Ranking minibinder variants against a phage tail tube protein

The target is a phage tail tube protein: MSGKITGVATIRVDGQEFPTERGATLNPGGVNRATKMAGRRVFFNEEPVAPTLQATVLHTEDLDIIELGKISNATVLFECDNGQDYMLTGAFVTETAELNSGEGQIRFNMAARTCERI

The starting binder is: DLVNDDGWTEAELRMLIRVARRVVRSTRRNFLDAREEFEAFLALGSDDEEKRAQLEKSMEFWRDIFEASQETLRNLKQQLRDLLAAIAAAQ

Backbone model:
Amino acid sequence: MSGKITGVATIRVDGQEFPTERGATLNPGGVNRATKMAGRRVFFNEEPVAPTLQATVLHTEDLDIIELGKISNATVLFECDNGQDYMLTGAFVTETAELNSGEGQIRFNMAARTCERI
Amino acid sequence: DLVNDDGWTEAELRMLIRVARRVVRSTRRNFLDAREEFEAFLALGSDDEEKRAQLEKSMEFWRDIFEASQETLRNLKQQLRDLLAAIAAAQ
Repeated sequence: MSGKITGVATIRVDGQEFPTERGATLNPGGVNRATKMAGRRVFFNEEPVAPTLQATVLHTEDLDIIELGKISNATVLFECDNGQDYMLTGAFVTETAELNSGEGQIRFNMAARTCERI
Repeated sequence: DLVNDDGWTEAELRMLIRVARRVVRSTRRNFLDAREEFEAFLALGSDDEEKRAQLEKSMEFWRDIFEASQETLRNLKQQLRDLLAAIAAAQ
């Protein structure tokens, strides 16, 4: 497991661009000695950690929070403005999206089967 | 620029396919390494059931990831073929 990627990023889920707020976070996964019992199961001295993504996006009229939660096998591009881009495969939303009605924003989390730097 | 149903252009699909091939290669190696370790452990005839189960789960995990990576690559290739056919039909 490497460190987190945090910063300004553009996220495209199956080609659709999601306008993110500052603070989008990508954990590309890897191997971790203390991987969680609560999610993905792994079982050796250095356990794999699933790639994860957390993002806050604008709640536009075209974005359906229920349909967002149904994403279950997506290809995601995480494009950092520093030129470090990542492809997540087999991505799905892991938690009910949280609507911040005061700011017109939706926060959601995804996990993926793989994460690879482009 | 023509996009397919998911909104990818031809150039984007070709790039995604290139990366997906790299993912298939790396996940295959992880699976094969995990399988080899499991098989070597079985050959020892050890009574350590906890270690056996741990190695088996590791192998199954990487097999699942490897198979999923193959599915992603196949899907992207199909998307590219469909887009190229659509482009040809529009000409």

All structures and outcomes here are computational predictions, judged at the binding interface, rather than measurements.

Candidate 1 makes the mutation Leu76→Phe in the binder's second helix, where leucine only grazes target Met87. Hypothetically, would this make binding worse or better?

Result: Better, by prediction. Phe76 rests against target Thr75, although binder Leu16 loses its contacts with target Thr75 and Leu77. The larger ring probably reaches the target's strands more easily. This candidate becomes the template, the best design so far, on which further mutations are made.

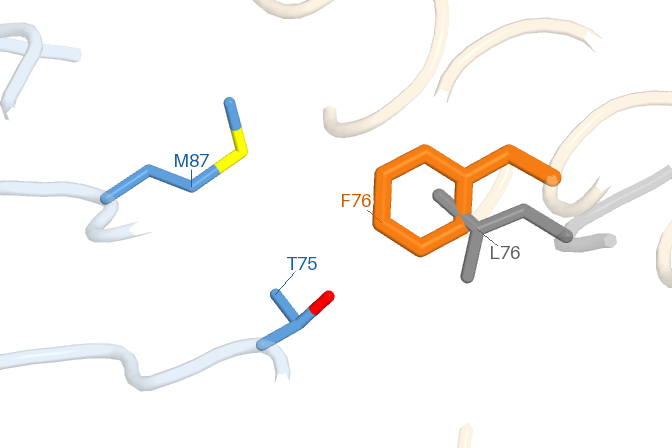
Leu76→Phe near target Thr75 and Met87, with the old side chain gray, the new one orange and target residues blue. In every panel, a dashed line is a polar contact in that particular model; the text counts only contacts that most of the models share.

Candidate 2 combines Leu16→Tyr and Glu37→Val in the binder's first helix. Leu16 lies against target Met87, while Glu37 skims target Phe43 and Phe44. Does the pair disrupt association with the target?

Result: Yes, predicted association is severely disrupted, and the template stays. The binder cannot be placed reliably, so there are no new contacts to read. Tyrosine may be too bulky for position 16, but either mutation could be responsible.

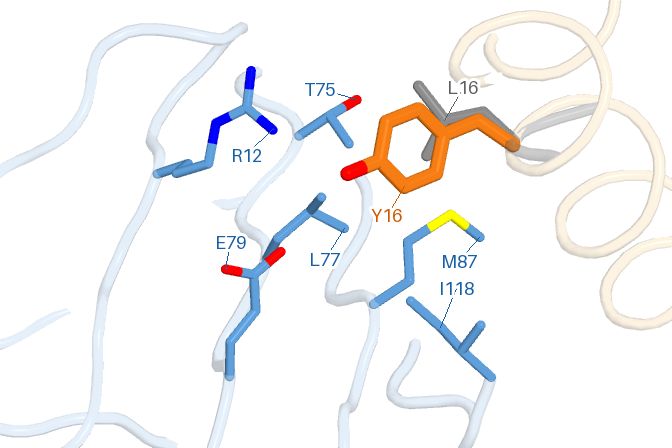
Leu16→Tyr overlaid on the template's pose, near target Thr75, Leu77 and Met87.

Candidate 3 carries Thr72→Asp in the second helix, where threonine touches target Thr89. Would you expect it to destabilise the complex?

Result: No, the complex is predicted to be stabilised. Asp72 forms a salt bridge with target Arg113, a charge pairing that neutral threonine cannot offer and the likely source of the gain. The mutation joins the template.

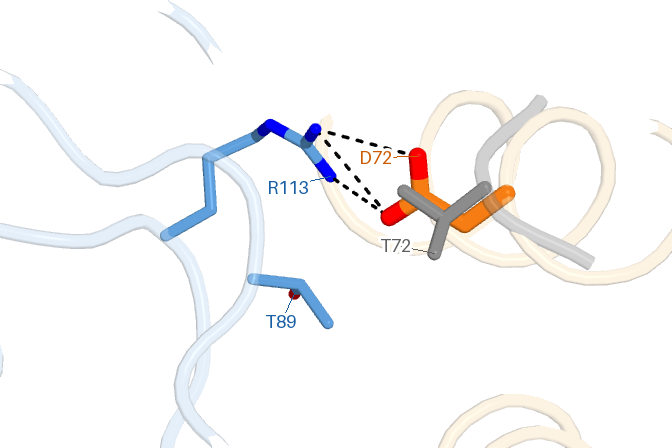
Thr72→Asp beside target Thr89 and Arg113.

Candidate 4 has Asp1→Ser at the binder's N-terminus, which makes no lasting contact with the target. Does this variant gain or lose affinity?

Result: Neither; predicted affinity is about the same. Serine also stays clear of the target, which presumably explains the indifference. The template is unchanged.

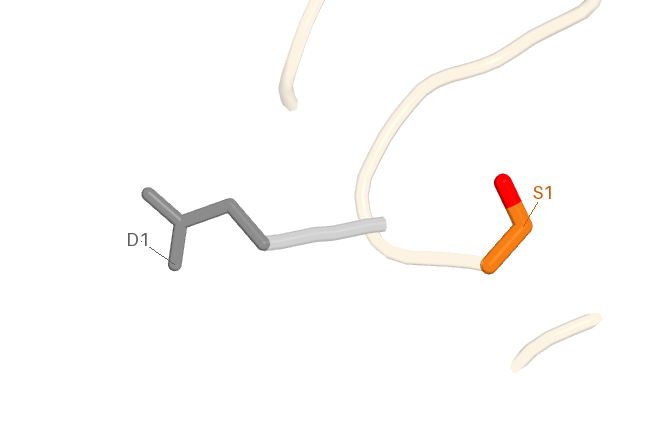
Asp1→Ser with the old binder overlaid on the new pose and no target residue near enough to draw.

Candidate 5 pairs Asp1→Ser with Phe61→Gln. Asp1 is away from the interface, while Phe61, in the second helix, leans on target Pro48. Compared with the template, does this version have improved binding?

Result: Yes, modelled binding has improved, and both mutations enter the template. Ser1 remains free and Gln61 still meets Pro48. Elsewhere, binder Glu37 gains a salt bridge to target Arg41, and binder Ala40 and Phe41 settle against target Phe43. Since Asp1→Ser did little alone, Gln61 is the likelier cause, perhaps because its slimmer, flexible side chain lets the helices seat differently.

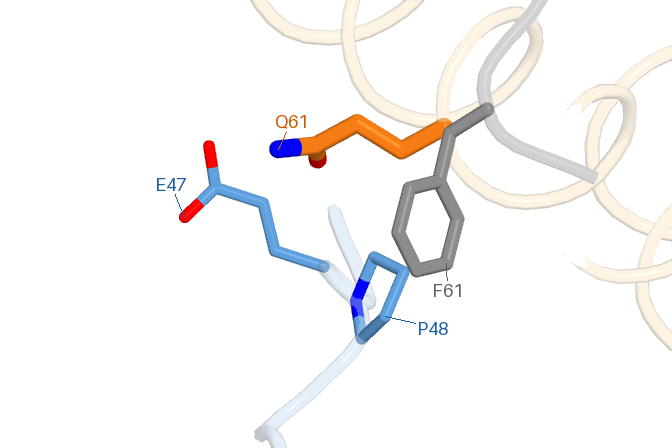
Phe61→Gln near target Glu47 and Pro48.

Candidate 6 applies Phe76→Leu, exchanging the ring that sits on target Thr75 for the original residue. Would the binder be worse or better at binding?

Result: Far worse in the prediction, with no dependable binding position. This agrees with candidate 1 and suggests that leucine cannot fill the space the ring occupies. The template keeps Phe76.

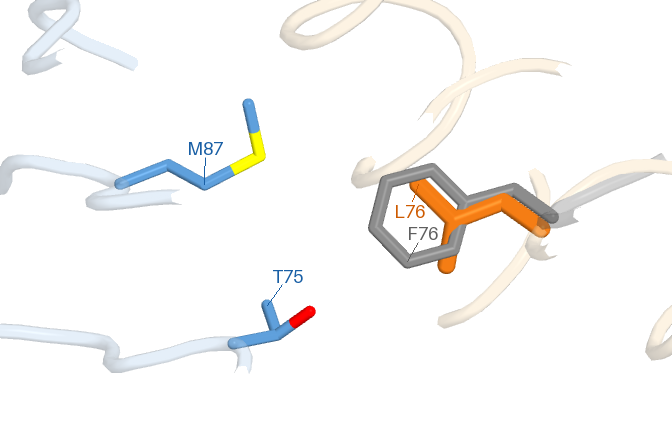
Phe76→Leu overlaid on the template's pose, near target Thr75 and Met87.

Candidate 7 combines Leu16→Asn with Asp72→Thr. Leu16 contacts target Met87, and Asp72 now has a hydrogen bond to target Thr89 as well as its salt bridge to Arg113. Do these mutations disrupt association?

Result: Yes, computed association is badly disrupted, and no clear arrangement emerges. Asparagine puts a polar amide at a hydrophobic contact, and threonine removes the charge facing Arg113. Both could hurt, but their shares cannot be separated. Neither is kept.

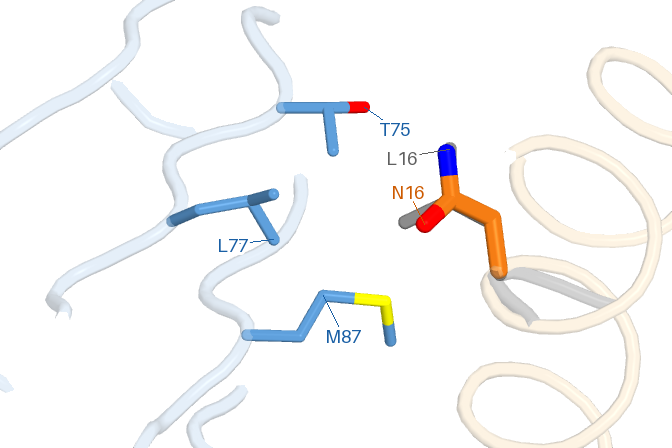
Leu16→Asn overlaid on the template's pose, near target Thr75, Leu77 and Met87.

Candidate 8 carries Trp8→His and Asp33→Trp. Trp8, in the binder's opening loop, spreads across target Arg12, Asp14, Gly15, Thr75 and Leu77. Asp33, in the first helix, lies against target Arg33 and forms a salt bridge with it. Would you expect the pair to destabilise the complex?

Result: Yes, the modelled complex is greatly destabilised, and its geometry becomes uncertain. Histidine probably covers less of the patch than tryptophan does, while the other mutation removes a charge pair and adds bulk. Either could explain the loss, and the template stands.

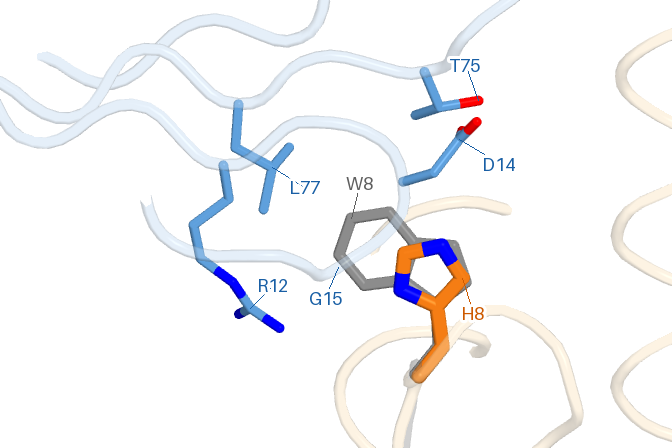
Trp8→His overlaid on the template's pose, among target Arg12, Asp14, Gly15, Thr75 and Leu77.

Candidate 9 makes Asp72→Glu, lengthening the acid that engages target Thr89 and Arg113. Does this variant gain or lose affinity?

Result: It loses a great deal of predicted affinity, and the binder has no trustworthy placement. Because the charge is unchanged, the likely problem is geometry: an extra methylene may carry the carboxylate past its partners or crowd the site. Asp72 stays.

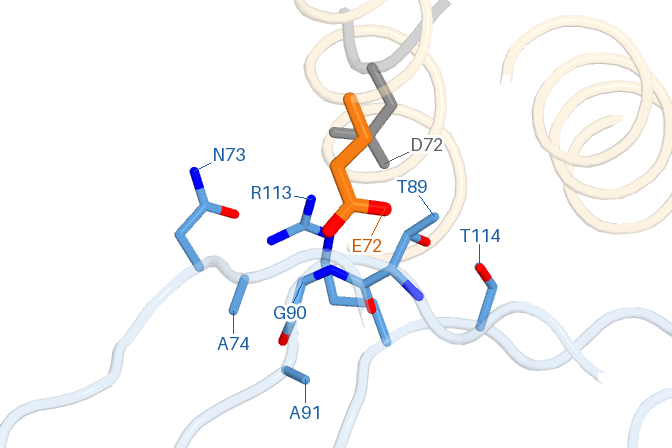
Asp72→Glu overlaid on the template's pose, near target Thr89, Gly90 and Arg113.

Candidate 10 joins Gln54→Met to Asp72→Asn, both in the second helix. Gln54 just brushes target Asn45, while Asp72 bonds with target Thr89 and Arg113. Has binding improved over the template?

Result: No, predicted binding has declined sharply, leaving no reliable contacts to inspect. Asparagine has roughly aspartate's shape without its charge, so a lost salt bridge is a plausible cause, though Met54 may contribute. Both mutations are set aside.

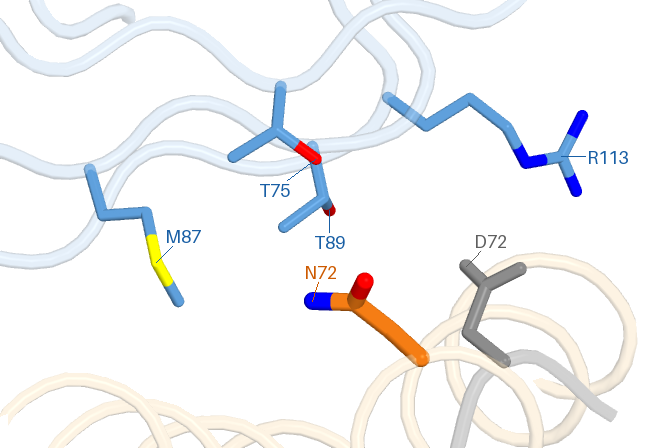
Asp72→Asn near target Thr75, Met87, Thr89 and Arg113.

Candidate 11 places Asp6→Ser in the opening loop, where the binder's aspartate sits close to the similarly charged target Asp14. Hypothetically, would binding be worse or better?

Result: Neither better nor worse, as computed. Ser6 makes only glancing contact with target Asp14 and Gly15. The repulsion it removes may be weak, perhaps screened by water. The template retains Asp6.

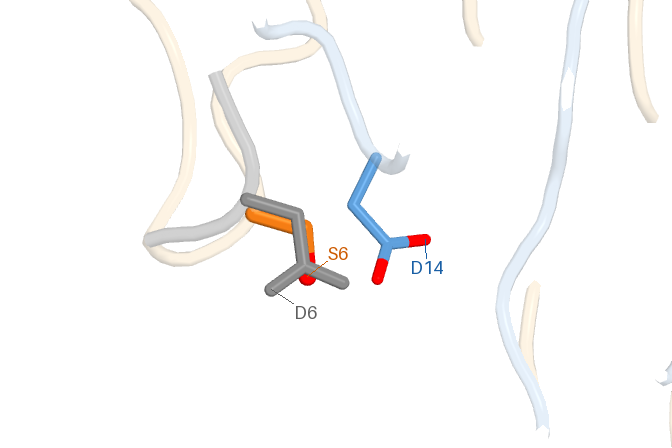
Asp6→Ser beside target Asp14.

Candidate 12 has Lys51→Leu early in the second helix, where lysine scarcely reaches target Asn45. Does this disrupt association?

Result: No, association is predicted to be promoted, and Leu51 joins the template. It nestles against target Lys36. Binder Glu37 gains a hydrogen bond to the backbone of target Phe44, and binder Ser58 moves its hydrogen bond from the backbone of target Glu46 to Asn45, although binder Asp33 now approaches the like charge of Glu46. Leucine probably suits the hydrocarbon stem of Lys36 better than another positive side chain does.

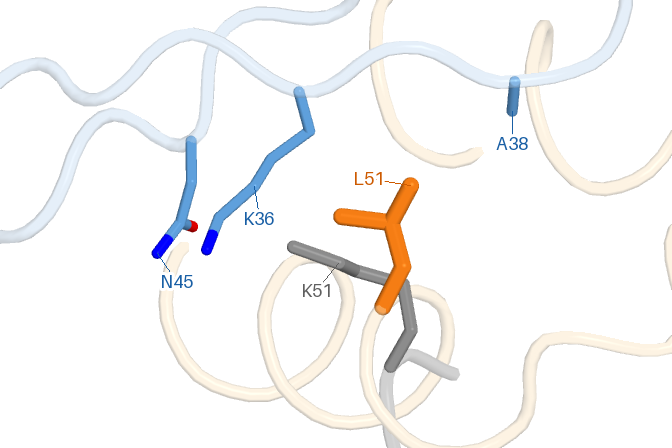
Lys51→Leu near target Lys36, Ala38 and Asn45.

Candidate 13 carries Ala40→Glu in the first helix, where alanine lightly touches target Arg41 and Phe43. Would you expect it to destabilise the complex?

Result: No, predicted stability stays about the same. Glu40 forms a salt bridge with Arg41, but such a pair may only repay the cost of shedding water and ordering flexible side chains. The mutation is not carried forward.

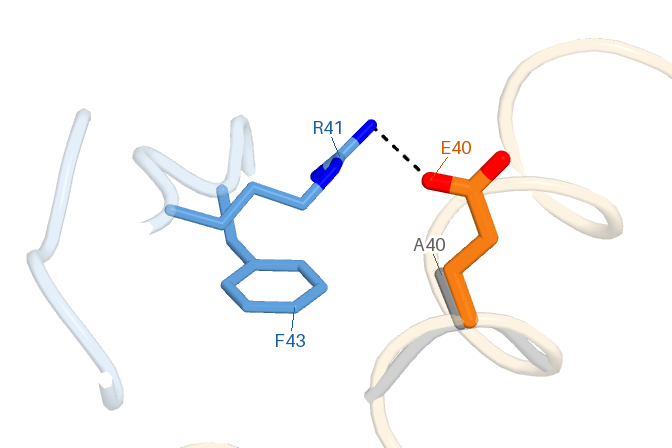
Ala40→Glu beside target Arg41 and Phe43.

Candidate 14 makes Leu16→Met, replacing the leucine that rests on target Met87. Does this variant gain or lose affinity?

Result: Neither; modelled affinity is essentially unchanged. Met16 reaches target Thr75 as well as Met87, binder Phe76 picks up target Thr89, and binder Asp6 is no longer close to target Asp14. These changes bring no clear benefit, suggesting that either medium-sized hydrophobic residue will serve. The template keeps leucine.

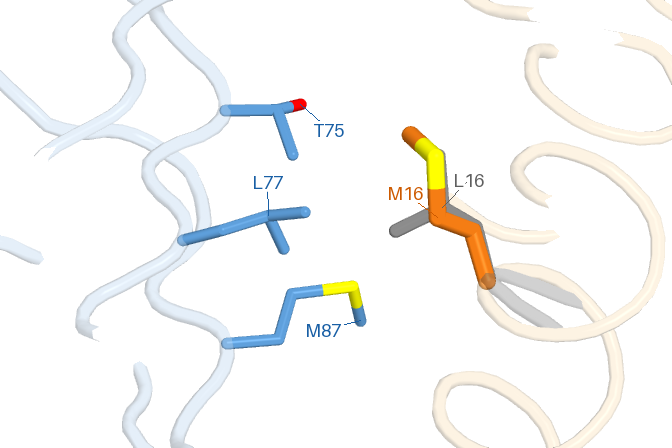
Leu16→Met near target Thr75, Leu77 and Met87.

Candidate 15 has Asp6→Thr, which puts a branched, neutral residue in place of the acid neighbouring target Asp14. Does this version bind better than the template?

Result: No, predicted binding is on a par. Like serine, threonine only skims target Asp14 and Gly15, so removing the charge again seems to matter little. The template is unchanged.

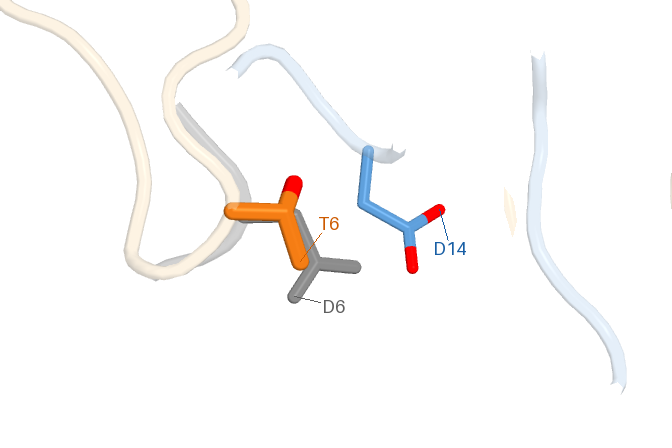
Asp6→Thr beside target Asp14.

Candidate 16 introduces Ala34→Tyr in the first helix, where alanine makes marginal contact with target Glu46. Would this make binding worse or better?

Result: Worse, by prediction, even though Tyr34 lies against Glu46 and hydrogen-bonds to it. Binder Glu37 and Leu55 gain contact with target Phe43, and binder Ser58 regains its bond to the Glu46 backbone. However, packing is lost between binder Arg22 and target Glu116, and between Leu55 and target Asn45. The large ring may shift the binder at the expense of more useful contacts. Ala34 stays.

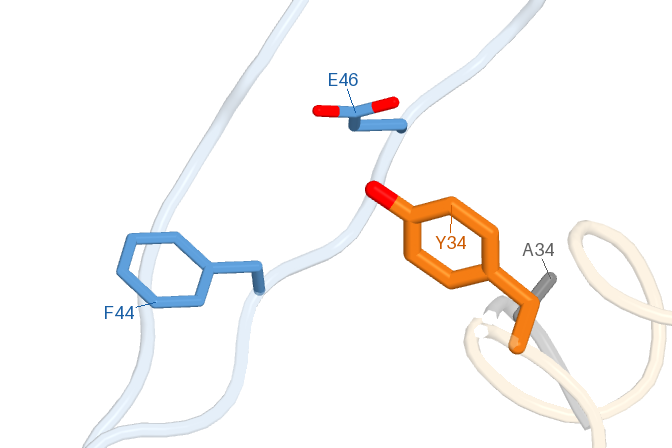
Ala34→Tyr near target Phe44 and Glu46.

Candidate 17 combines Ala20→Ser in the first helix with Ser58→Thr in the second. Ala20 grazes target Met87, and Ser58 hydrogen-bonds to target Asn45. Does the pair disrupt association?

Result: No, computed association is largely unaffected. Ser20 still only grazes Met87, and Thr58 preserves the hydrogen bond. Binder Lys57 gains a salt bridge to target Glu47, and binder Asp33 is no longer near target Glu46, without evident benefit. Both mutations appear conservative, and neither is adopted.

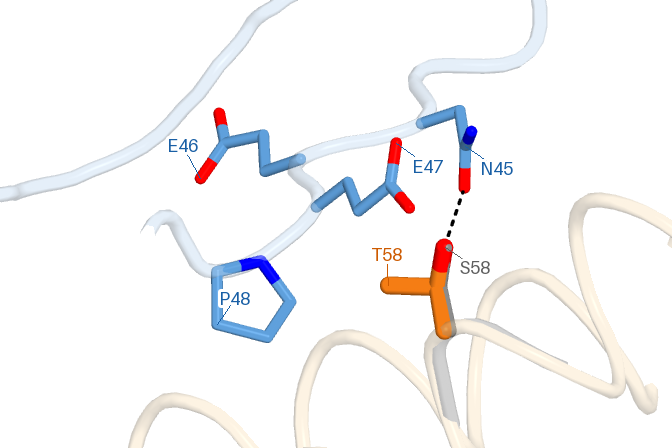
Ser58→Thr near target Asn45, Glu46, Glu47 and Pro48.

Candidate 18 carries Val23→Leu in the first helix, where valine sits against target Thr114 and Glu116. Would you expect it to destabilise the complex?

Result: No, stability is expected to stay much the same. Leu23 touches the same residues, and binder Gln54 gains a hydrogen bond to target Lys36. The site seems to accept a slightly larger aliphatic group without rewarding it, and Val23 remains.

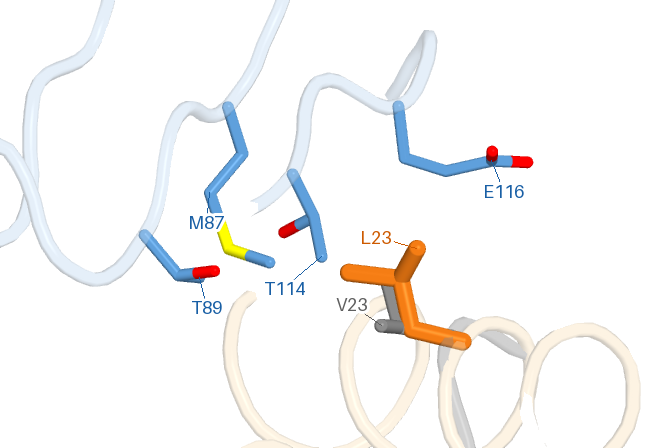
Val23→Leu near target Met87, Thr89, Thr114 and Glu116.

Candidate 19 makes Asp6→Tyr, exchanging the acid near target Asp14 for an aromatic ring. Does this variant gain or lose affinity?

Result: Neither; predicted affinity is about level, and the template stands. Despite its size, tyrosine hardly meets target Asp14 and Gly15. Together with serine and threonine, it suggests that position 6 is a tolerant spot on the rim of the interface.

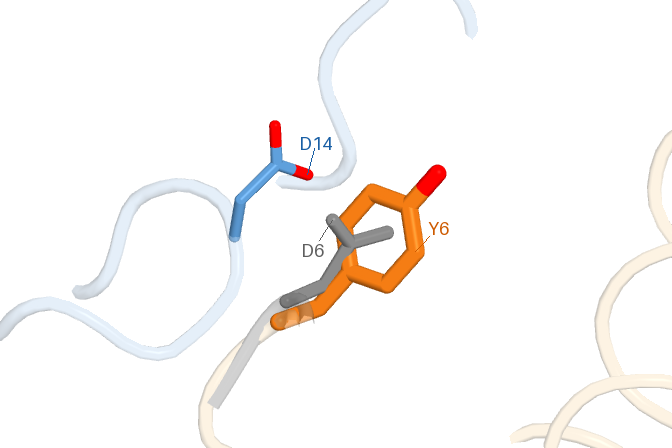
Asp6→Tyr beside target Asp14.

The best design overall is candidate 12, which carries Asp1→Ser, Lys51→Leu, Phe61→Gln, Thr72→Asp and Leu76→Phe. It ranks far above the start, and its interface is predicted with confidence.

Its sequence is: SLVNDDGWTEAELRMLIRVARRVVRSTRRNFLDAREEFEAFLALGSDDEELRAQLEKSMEQWRDIFEASQEDLRNFKQQLRDLLAAIAAAQ

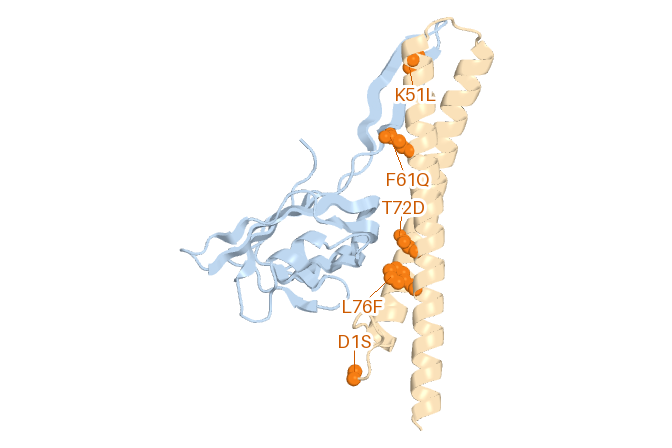
The whole final complex, with the target pale blue, the binder pale orange and side chains that differ from the start as orange spheres.

Against this target, the predictions favor a binder that lays hydrophobic side chains across the target's strands and adds a precisely placed charge. The clearest preferences are phenylalanine over leucine at binder position 76, against target Thr75, and aspartate at 72, engaging target Thr89 and Arg113. Leucine is favored at 51, against target Lys36, and glutamine probably at 61, beside target Pro48. Position 16 takes leucine or methionine against target Met87, and position 23 takes valine or leucine.

The modelled interface also rests on binder Trp8 covering the patch around target Arg12 and Leu77, binder Met15 and Val19 meeting target Ile118, binder Phe41 and Leu44 meeting target Phe43, and binder Trp62 and Ile65 meeting target Pro48. Binder Glu12 and Arg22 form salt bridges with target Arg12 and Glu116, respectively. None of these positions is varied alone, so their importance is inferred from the structure.

The predictions disfavor lengthening or neutralising binder Asp72, shrinking Phe76 to leucine and placing tyrosine at 34. Tyrosine or asparagine at 16 and histidine at 8 are suspect, though each appears only alongside another mutation. Little is gained from the changes at binder positions 1, 6 and 40, and an added contact does not by itself mean better predicted binding.